A tryptophan sits on a strand of the target, a JmjC domain-containing protein from Streptomyces, within a site that also takes in a helix, some loops and a second strand. A 64-residue minibinder is modelled against this surface.

Target sequence: MHNAPSADGVTLPHVRELAQFLALCHGQGPAILWPEQERVAHEGQDATTVLAAEGRELARLTGLQPTIEWHRADEGGARPLSTGSSGHLLVQQEDGAGTWRLHAVPGAEESFSCRLRSGEVLYVPPGWSWRADLTPGARLLLTRLGPAAGEPAAGSPAPA

Starting binder: QRKSPYIRVRIVEEETEDGSVSLMIRFRLGGFRIVFLLSAENSSPESILELVRRVVERFAKALR

A model of the two together, with the target as the first chain:
């Protein structure tokens, strides 16, 4: 795989780091990354435009179809966010903290528990379910990667 | 001082609140600091060695 700058002239090293993390943990199991690259603030750009650029670059680097969404926990507490994802999930804990419980199979008695602190990234493999107990005001950036049935990402290249 | 690729692998046991023991494999791969969470089914010596081999091979390949 060749690393090239984004065609729009914006360097996104934090996206490159996430793609490398996914490549290391793909198909293995849940994992946590302590990133070295911060998300770059783009003065004058709205949040939707920034996320779209990050998604395009991530798609180019991984060959997958990312969907990136913010989630905010206003009051905190136990917030079941998703169960049984068909794709890879990256959870970026942007503010606050959370206790995450992961299940390898829906309904499984066994769970994995970890604490995710601000700045950390959690990888959840396909098919796993998860719950999070978040601190008040916590913010998450959720990135789902994989082919969504009937919803292809525009312009995604084939994997190398 | 030159930076060279550095690989460190540590296997860590932690006791959870319910008294069960969890295994984690902590990697430092150059600048990457990652931890894998292991299930009881995937904590055999053979499974751990395969995980370590695969991650290190992927890292070495990515240096190119």
């Amino acid at each position: 795989m060749h690393n090239a700058p984004s065609a729009d002239g914006v360097t996104l090293p934090h996206v490159r780091e996430l793609a490398q993390f996914l490549a290391l943990c793909h198909g293995q199991g849940p994992a946590i990354l302590w990133p070295e690259q911060e998300r770059v603030a783009h003065e004058g750009q709205d949040a939707t435009t920034v996320l779209a650029a990050e998604g395009r670059e991530l798609a180019r680097l991984t060959g997958l179809q990312p969907t990136i969404e913010w989630h905010r926990a206003d009051e905190g507490g136990a917030r079941p966010l998703s169960t049984g994802s068909s794709g890879h999930l990256l959870v970026q804990q942007e503010d606050g903290a959370g206790t995450w419980r992961l299940h390898a199979v829906p309904g499984a008695e066994e769970s994995f528990s970890c604490r995710l602190r601000s700045g950390e990234v959690l990888y959840v493999p396909p098919g796993w379910s998860w719950r999070a107990d978040l601190t008040p005001g916590a913010r998450l950036l959720l990135t789902r990667l994989g082919p969504a049935a009937g919803e292809p990402a525009a312009g995604s290249p084939a994997p190398a | 001082q030159r930076k060279s690729p550095y690989i460190r692998v540590r296997i860590v046991e932690e006791e959870t609140e319910d008294g069960s023991v969890s295994l984690m494999i902590r990697f430092r791969l150059g600048g990457f600091r990652i931890v894998f969470l292991l299930s009881a089914e995937n904590s055999s010596p053979e499974s751990i060695l395969e995980l370590v081999r695969r991650v290190v091979e992927r890292f070495a390949k990515a240096l190119r």

Every structure and every judgment about binding here comes from prediction, and none has been measured.

The binder's third strand pairs with the target: Arg33, Val35 and Leu37 form backbone hydrogen bonds with target Trp34, Ile32 and Pro30, respectively. The alternating binder residues Phe32, Ile34 and Phe36 lean against the target's helix. From the binder's own helix, Leu51 and Arg54 reach target Gln28, while Arg58 hydrogen-bonds to the backbone of target Ala23, Leu24 and His26.

All mutations are in the binder. Each variant is built from the best design so far and compared with it, and its mutations are kept only if it ranks higher.

## Variant 1: positions 36 and 37

Tryptophan in place of Phe36, with lysine in place of Leu37, is predicted to leave the binder far less able to bind. Phe36 rests against target Cys25, Gln28 and Ala31, and Leu37 against target Pro30 and Cys114. The variant cannot be placed reliably on the target, so extra bulk and a charge on a nonpolar patch are only possible causes.

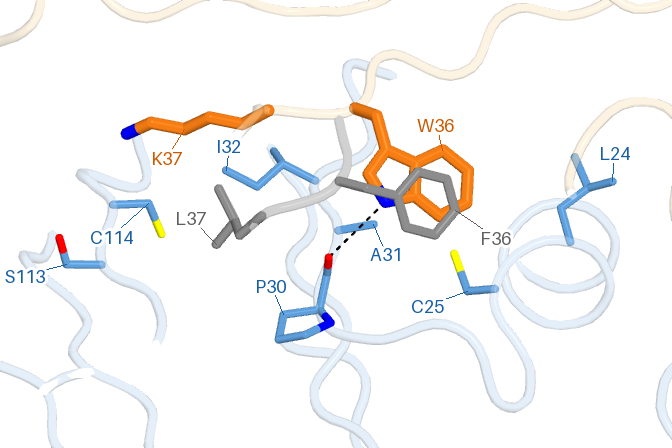
Tryptophan in place of Phe36 and lysine in place of Leu37, with old side chains gray, new ones orange, and target residues including Cys25, Pro30 and Cys114 blue. Only one of the repeated predictions is pictured each time, with dashes for its possible hydrogen bonds; the description keeps to bonds found in a majority of the models.

## Variant 2: positions 32 and 36

Tyrosine in place of Phe32 and histidine in place of Phe36 give what is probably a far worse binder in the model. Phe32 normally spreads across target Glu17, Gln20, Phe21, Leu24 and Leu33. Both new rings are more polar, which may suit this largely greasy surface poorly, but no dependable complex emerges to show it.

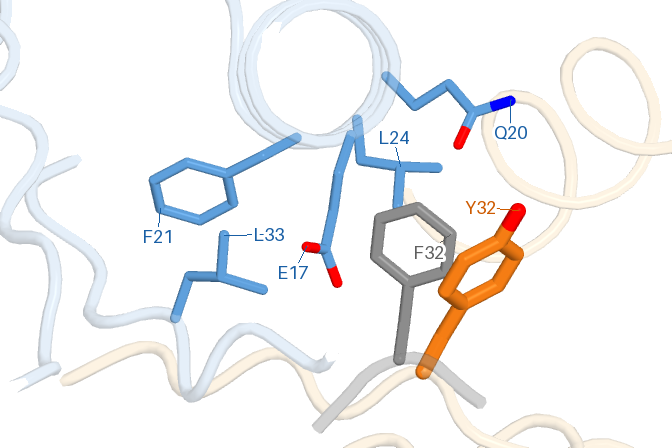
Tyrosine in place of Phe32, overlaid on the earlier pose beside target Phe21, Leu24 and Leu33.

## Variant 3: positions 37 and 55

Asparagine in place of Leu37, with phenylalanine in place of Val55, seems to diminish predicted affinity sharply. The binder's placement becomes uncertain. Asparagine may cover target Pro30 and Cys114 less well than leucine, and a large ring may crowd the spot where valine only grazes target Leu24 and Gln28.

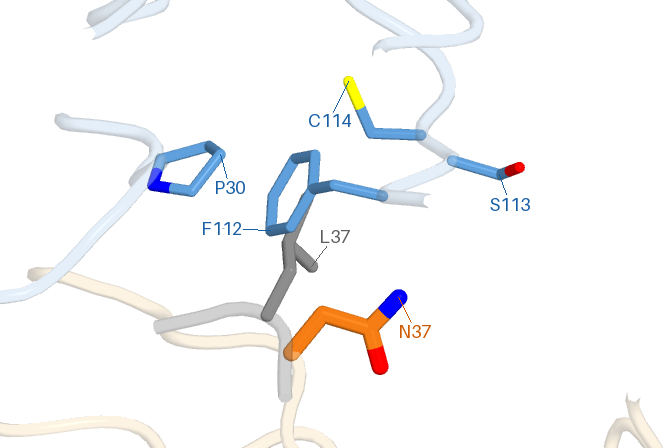
Asparagine in place of Leu37, near target Pro30, Phe112 and Cys114.

## Variant 4: positions 36 and 38

With glycine in place of Phe36 and histidine in place of Leu38, the binder is expected to rank far below the best design so far. No convincing docking remains. Glycine removes the side chain covering target Cys25 and tends to loosen strands, a plausible cause given that Leu38 only brushes target Phe112.

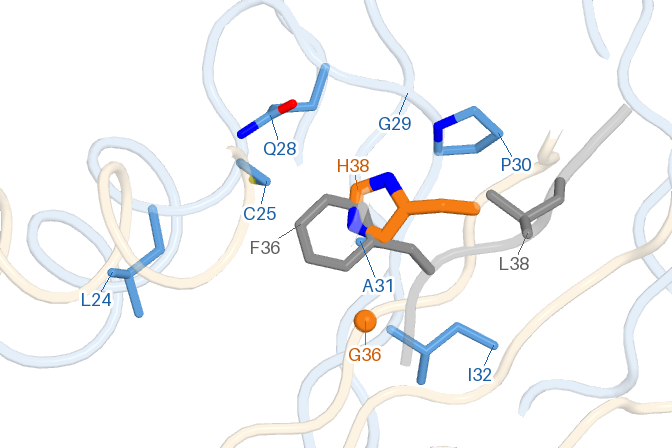
Glycine in place of Phe36 and histidine in place of Leu38, overlaid on the earlier pose near target Cys25, Gln28 and Pro30.

## Variant 5: positions 29, 31, 32 and 36

If the binder carries asparagine in place of Leu29, glutamate in place of Gly31, tryptophan in place of Phe32 and tyrosine in place of Phe36, the target is predicted to find it a far looser partner. Leu29 and Gly31 scarcely reach target Leu24 and Glu36, whereas both phenylalanines are well engaged. Without a trustworthy complex, the effects cannot be separated.

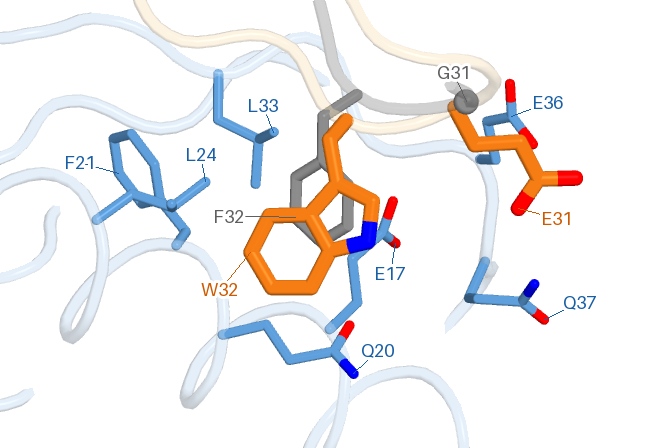
Tryptophan in place of Phe32 and glutamate in place of Gly31, overlaid on the earlier pose near target Phe21, Leu33 and Glu36.

## Variant 6: positions 37 and 54

Tryptophan in place of Leu37, with serine in place of Arg54, is predicted to leave the binder about as able to bind. Tryptophan keeps the backbone bond to target Pro30 and trades target Cys114 for Glu110, Ser111, Phe112 and Trp128. Binder Ala40 gains a backbone hydrogen bond to target Glu110, but binder Ser39 leaves target Phe112, and the new serine lacks arginine's bond to target Gln28. Gains and losses may cancel.

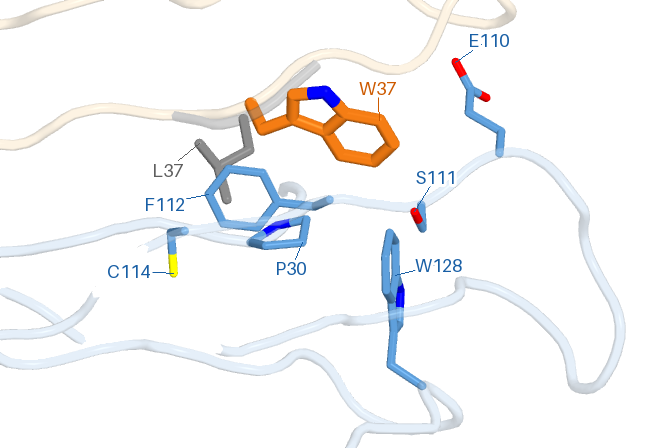
Tryptophan in place of Leu37, among target Pro30, Glu110, Phe112 and Trp128.

## Variant 7: positions 34 and 37

Methionine in place of both Ile34 and Leu37 is probably neutral for modelled binding. Met34 meets target Phe21 and Leu24 as isoleucine does. Met37 keeps leucine's contacts and adds target Ala31, Ile32 and Phe112, while binder Leu51 slips off target Gln28. Both positions appear to tolerate a flexible nonpolar side chain.

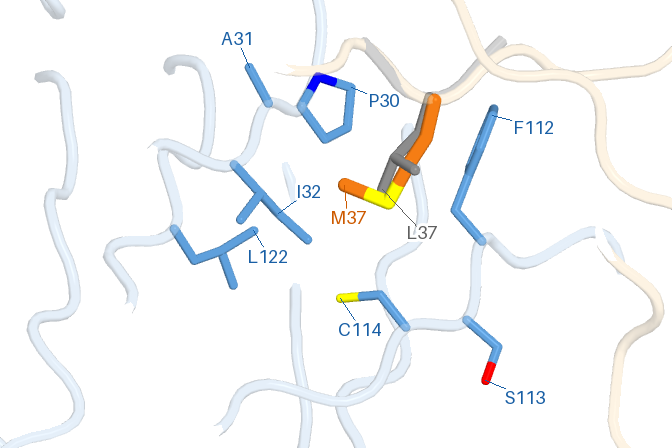
Methionine in place of Leu37, near target Pro30, Ile32, Phe112 and Cys114.

## Variant 8: positions 36 and 58

Isoleucine in place of Phe36, with glycine in place of Arg58, seems to cut predicted affinity greatly. The model settles on no reliable arrangement. Isoleucine is still nonpolar, whereas glycine cannot reproduce arginine's side-chain bonds to the target backbone and may weaken the binder's helix, making it the likelier cause.

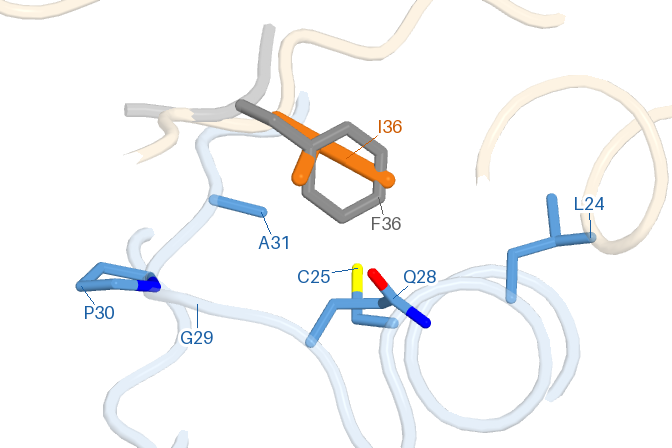
Isoleucine in place of Phe36, near target Cys25, Gln28 and Ala31.

## Variant 9: positions 29 and 51

With tyrosine in place of both Leu29 and Leu51, predicted binding likely falls below that of the best design so far. Tyr29 loses leucine's faint contact with target Leu24, which binder Phe59 now rests against. Tyr51 exchanges packing against target Gln28 for a hydrogen bond to the backbone of target Gly29. These contacts do not clearly explain the decline.

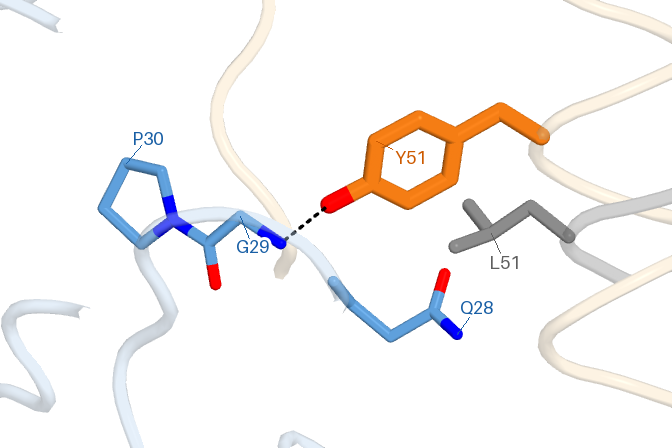
Tyrosine in place of Leu51, beside target Gln28, Gly29 and Pro30.

## Variant 10: positions 36 and 39

Given lysine in place of Phe36 and asparagine in place of Ser39, the binder is expected to be a looser partner. Lysine hydrogen-bonds to the backbone of target Gln28 and Gly29, and asparagine to target Glu110. However, position 36 no longer covers target Cys25 and Ala31, and binder Leu51 leaves target Gln28. The new polar bonds apparently fail to repay the lost packing.

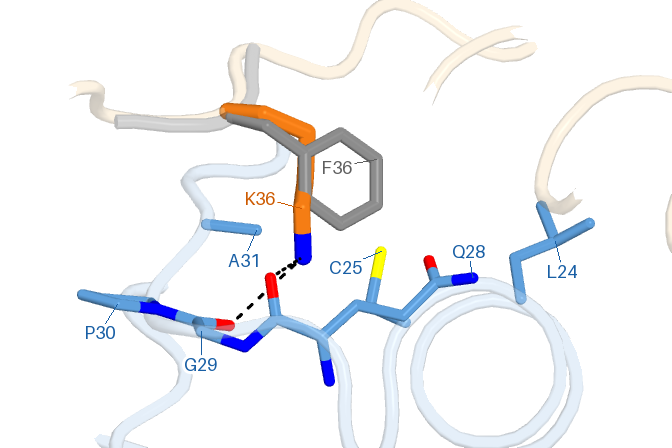
Lysine in place of Phe36, near target Cys25, Gln28 and Gly29.

## Variant 11: positions 32, 34, 37 and 39

Methionine in place of both Phe32 and Ser39, leucine in place of Ile34 and tryptophan in place of Leu37 are together predicted to leave binding about the same. Met32 retains only target Gln20, and Leu34 only target Phe21. Trp37 loses the backbone bond to target Pro30 but picks up target Ala31, Ile32 and Phe112, while Met39 adds target Ser111. One end of the strand may compensate for the other, and the starting design stays in place.

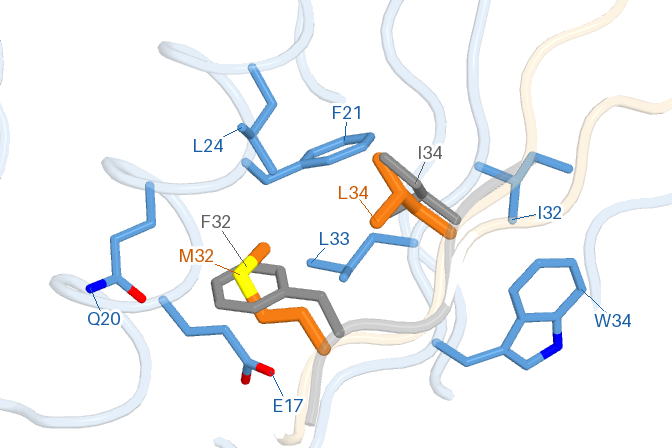
Methionine in place of Phe32 and leucine in place of Ile34, near target Gln20, Phe21 and Leu24.

## Variant 12: positions 34 and 39

Phenylalanine in place of Ile34 and proline in place of Ser39 probably make a better binder, by prediction. The ring keeps target Phe21 and Leu24 and extends to target Leu33, while proline stays against target Phe112. Binder Val35 and Leu37 now touch target Ile32, and binder Phe36 reaches target Gly29. A better-filled nonpolar patch and a stiffer backbone could each contribute. Both mutations are carried forward.

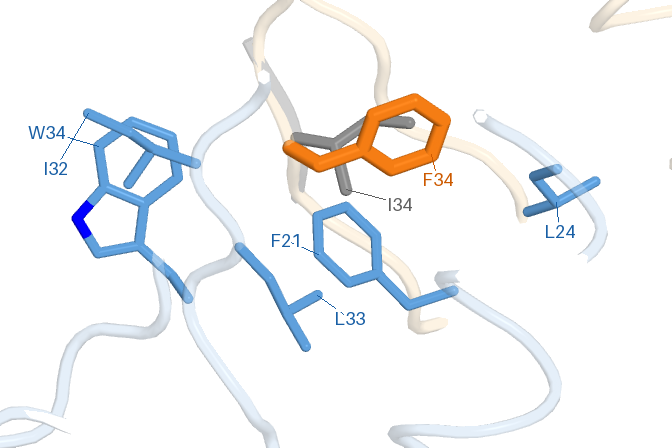
Phenylalanine in place of Ile34, beside target Phe21, Leu24 and Leu33.

## Variant 13: positions 58 and 59

Methionine in place of Arg58, with alanine in place of Phe59, seems to lower computed affinity steeply. No credible complex results. Methionine's side chain cannot donate arginine's hydrogen bonds to target Ala23, Leu24 and His26. Phe59 hardly meets target Leu24, though it may support the binder's fold.

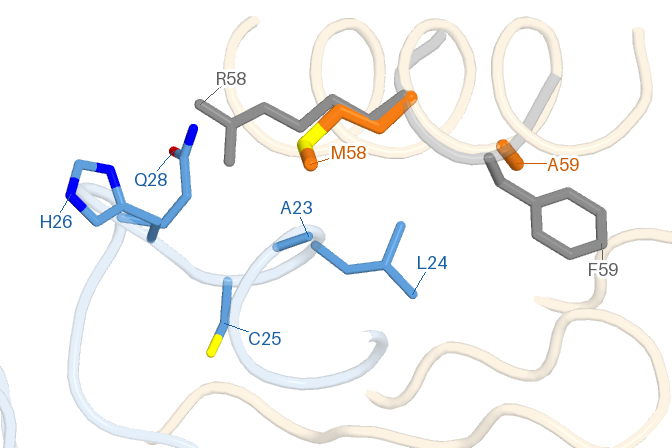
Methionine in place of Arg58 and alanine in place of Phe59, overlaid on the earlier pose near target Ala23, Leu24 and His26.

## Variant 14: positions 36, 38, 55 and 58

With serine in place of Phe36, proline in place of Val55 and lysine in place of both Leu38 and Arg58, the binder is predicted to rank far below the best design so far. Its position on the target is unresolved. Leu38 and Val55 are marginal contacts, but proline can break a helix, and losing the ring over target Cys25 or the arginine may also hurt.

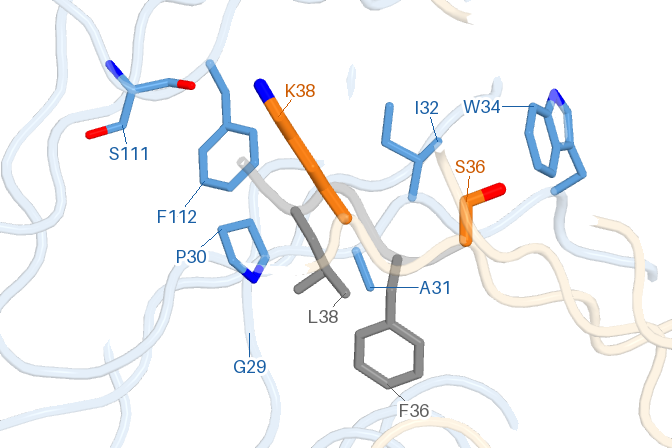
Serine in place of Phe36 and lysine in place of Leu38, overlaid on the earlier pose near target Pro30, Ala31 and Phe112.

## Variant 15: positions 47 and 58

If glycine goes in place of Ser47 and lysine in place of Arg58, the target is expected to find the binder a much looser partner. Lysine still lies against target Leu24 but makes none of arginine's hydrogen bonds, and binder Pro39 leaves target Phe112. Position 47 has no lasting target contact either way. This suggests that positive charge cannot stand in for arginine's branched, hydrogen-donating tip, although glycine might also destabilize the helix.

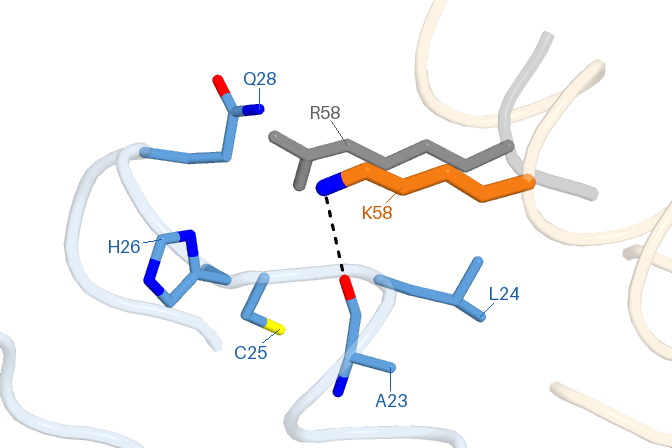
Lysine in place of Arg58, beside target Ala23, Leu24 and His26.

## Variant 16: positions 22 and 36

Threonine in place of Ser22, with isoleucine in place of Phe36, is predicted to leave the binder better able to bind. On the binder's second strand, threonine settles against target Phe112, which serine only skims. Isoleucine retains target Cys25, Gln28 and Gly29 but not Ala31. Binder Phe34 also reaches target Cys25, and binder Asn42 hydrogen-bonds to target Glu110.

Both mutations are kept. The same isoleucine appears in variant 8, which points to the loss of Arg58 as the trouble there, though the backgrounds differ.

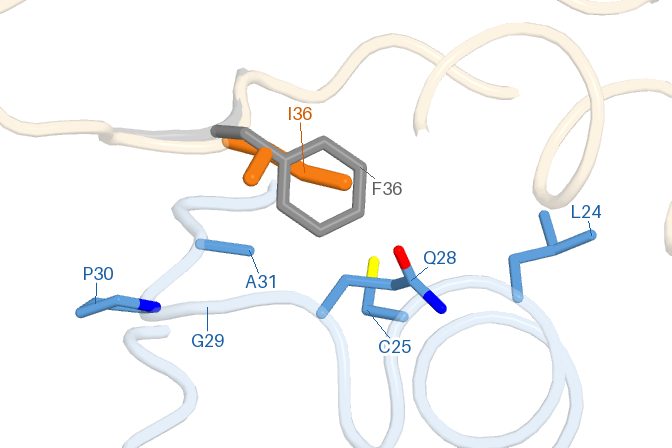
Isoleucine in place of Phe36, beside target Cys25, Gln28 and Gly29.

## Variant 17: positions 38 and 58

Phenylalanine in place of Leu38 and histidine in place of Arg58 probably give a far worse binder in the model. Position 38 remains peripheral. Histidine touches target Ala23 and Leu24 but lacks the hydrogen bonds to target Leu24 and His26, perhaps because it is too short. Contacts with target Cys25, Cys114 and Glu110, made by binder Phe34, Leu37 and Asn42, also disappear.

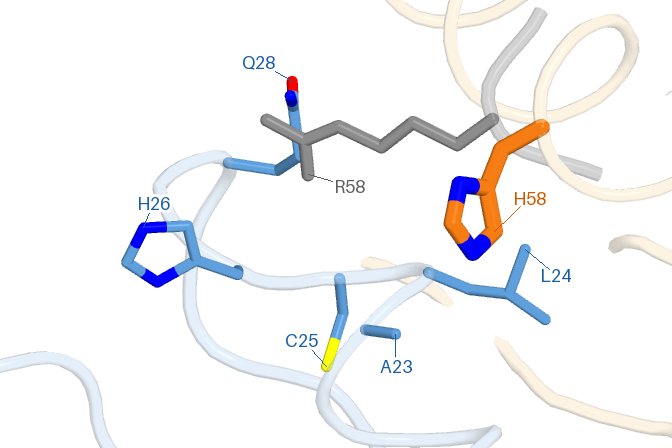
Histidine in place of Arg58, near target Ala23, Leu24 and His26.

## Variant 18: positions 32, 35, 59 and 62

Leucine in place of both Phe32 and Ala62, glutamate in place of Val35 and tyrosine in place of Phe59 together seem to enhance predicted affinity. Leu62 reaches target Gln20 and Leu24, where alanine makes no stable contact. Leu32 touches target Glu17 and Gln20, giving up target Phe21 and Leu24. Glu35 preserves the backbone bond to target Ile32, and Tyr59 stays at the fringe. The new helix contact is a plausible contributor, but no mutation is tested alone. All four are carried forward.

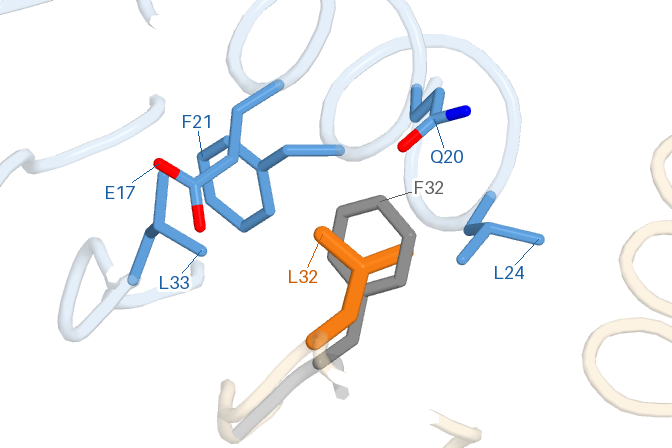
Leucine in place of Phe32, near target Glu17, Gln20 and Phe21.

## Variant 19: positions 33, 38, 41 and 58

With alanine in place of Arg33, phenylalanine in place of Leu38, methionine in place of Glu41 and tyrosine in place of Arg58, predicted binding falls far below that of the best design so far. No secure placement is found. Leu38 has little contact to lose, and removing Glu41 should ease repulsion from target Glu110. Any benefit may be outweighed by losing Arg33's packing against target Trp34 and Arg58's bonds to the target backbone.

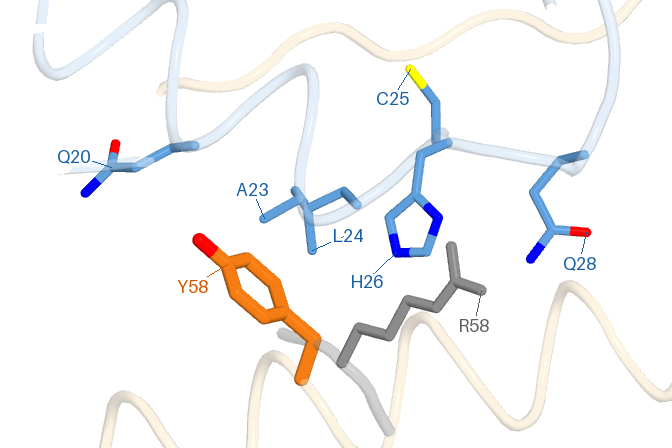
Tyrosine in place of Arg58, overlaid on the earlier pose near target Ala23, Leu24 and His26.

## What this target wants

The best design overall combines variants 12, 16 and 18. It ranks far above the start in predicted binding, with a confidently modelled interface.

Final binder: QRKSPYIRVRIVEEETEDGSVTLMIRFRLGGLRFEILLPAENSSPESILELVRRVVERYAKLLR

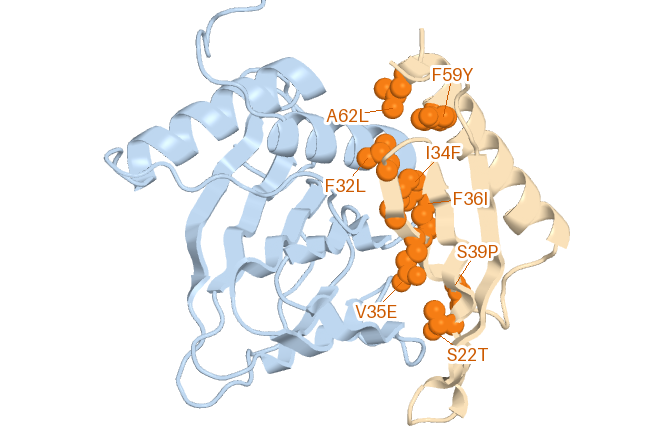
The whole final complex, with the target pale blue, the binder pale orange and side chains that differ from the start as orange spheres.

The predictions favor a binder strand whose positions 33, 35 and 37 pair with the backbone of target Trp34, Ile32 and Pro30. Along it they favor nonpolar side chains: phenylalanine at 34 against target Phe21, Leu24 and Leu33, isoleucine or phenylalanine at 36 over target Cys25, and leucine at 37, where methionine and tryptophan also appear tolerated. Position 32 need not be aromatic. Binder Thr22 and Pro39 against target Phe112, and binder Leu62 against target Gln20 and Leu24, belong to favored combinations, although their separate worth is unknown.

On the binder's helix, the predictions most consistently favor arginine at 58, hydrogen-bonded to the backbone at the end of the target's helix. Every variant replacing it fares far worse, even with lysine, though each carries other mutations too. They also argue against polar residues or glycine at 36, against lysine or asparagine at 37, and against trading nonpolar packing for extra hydrogen bonds.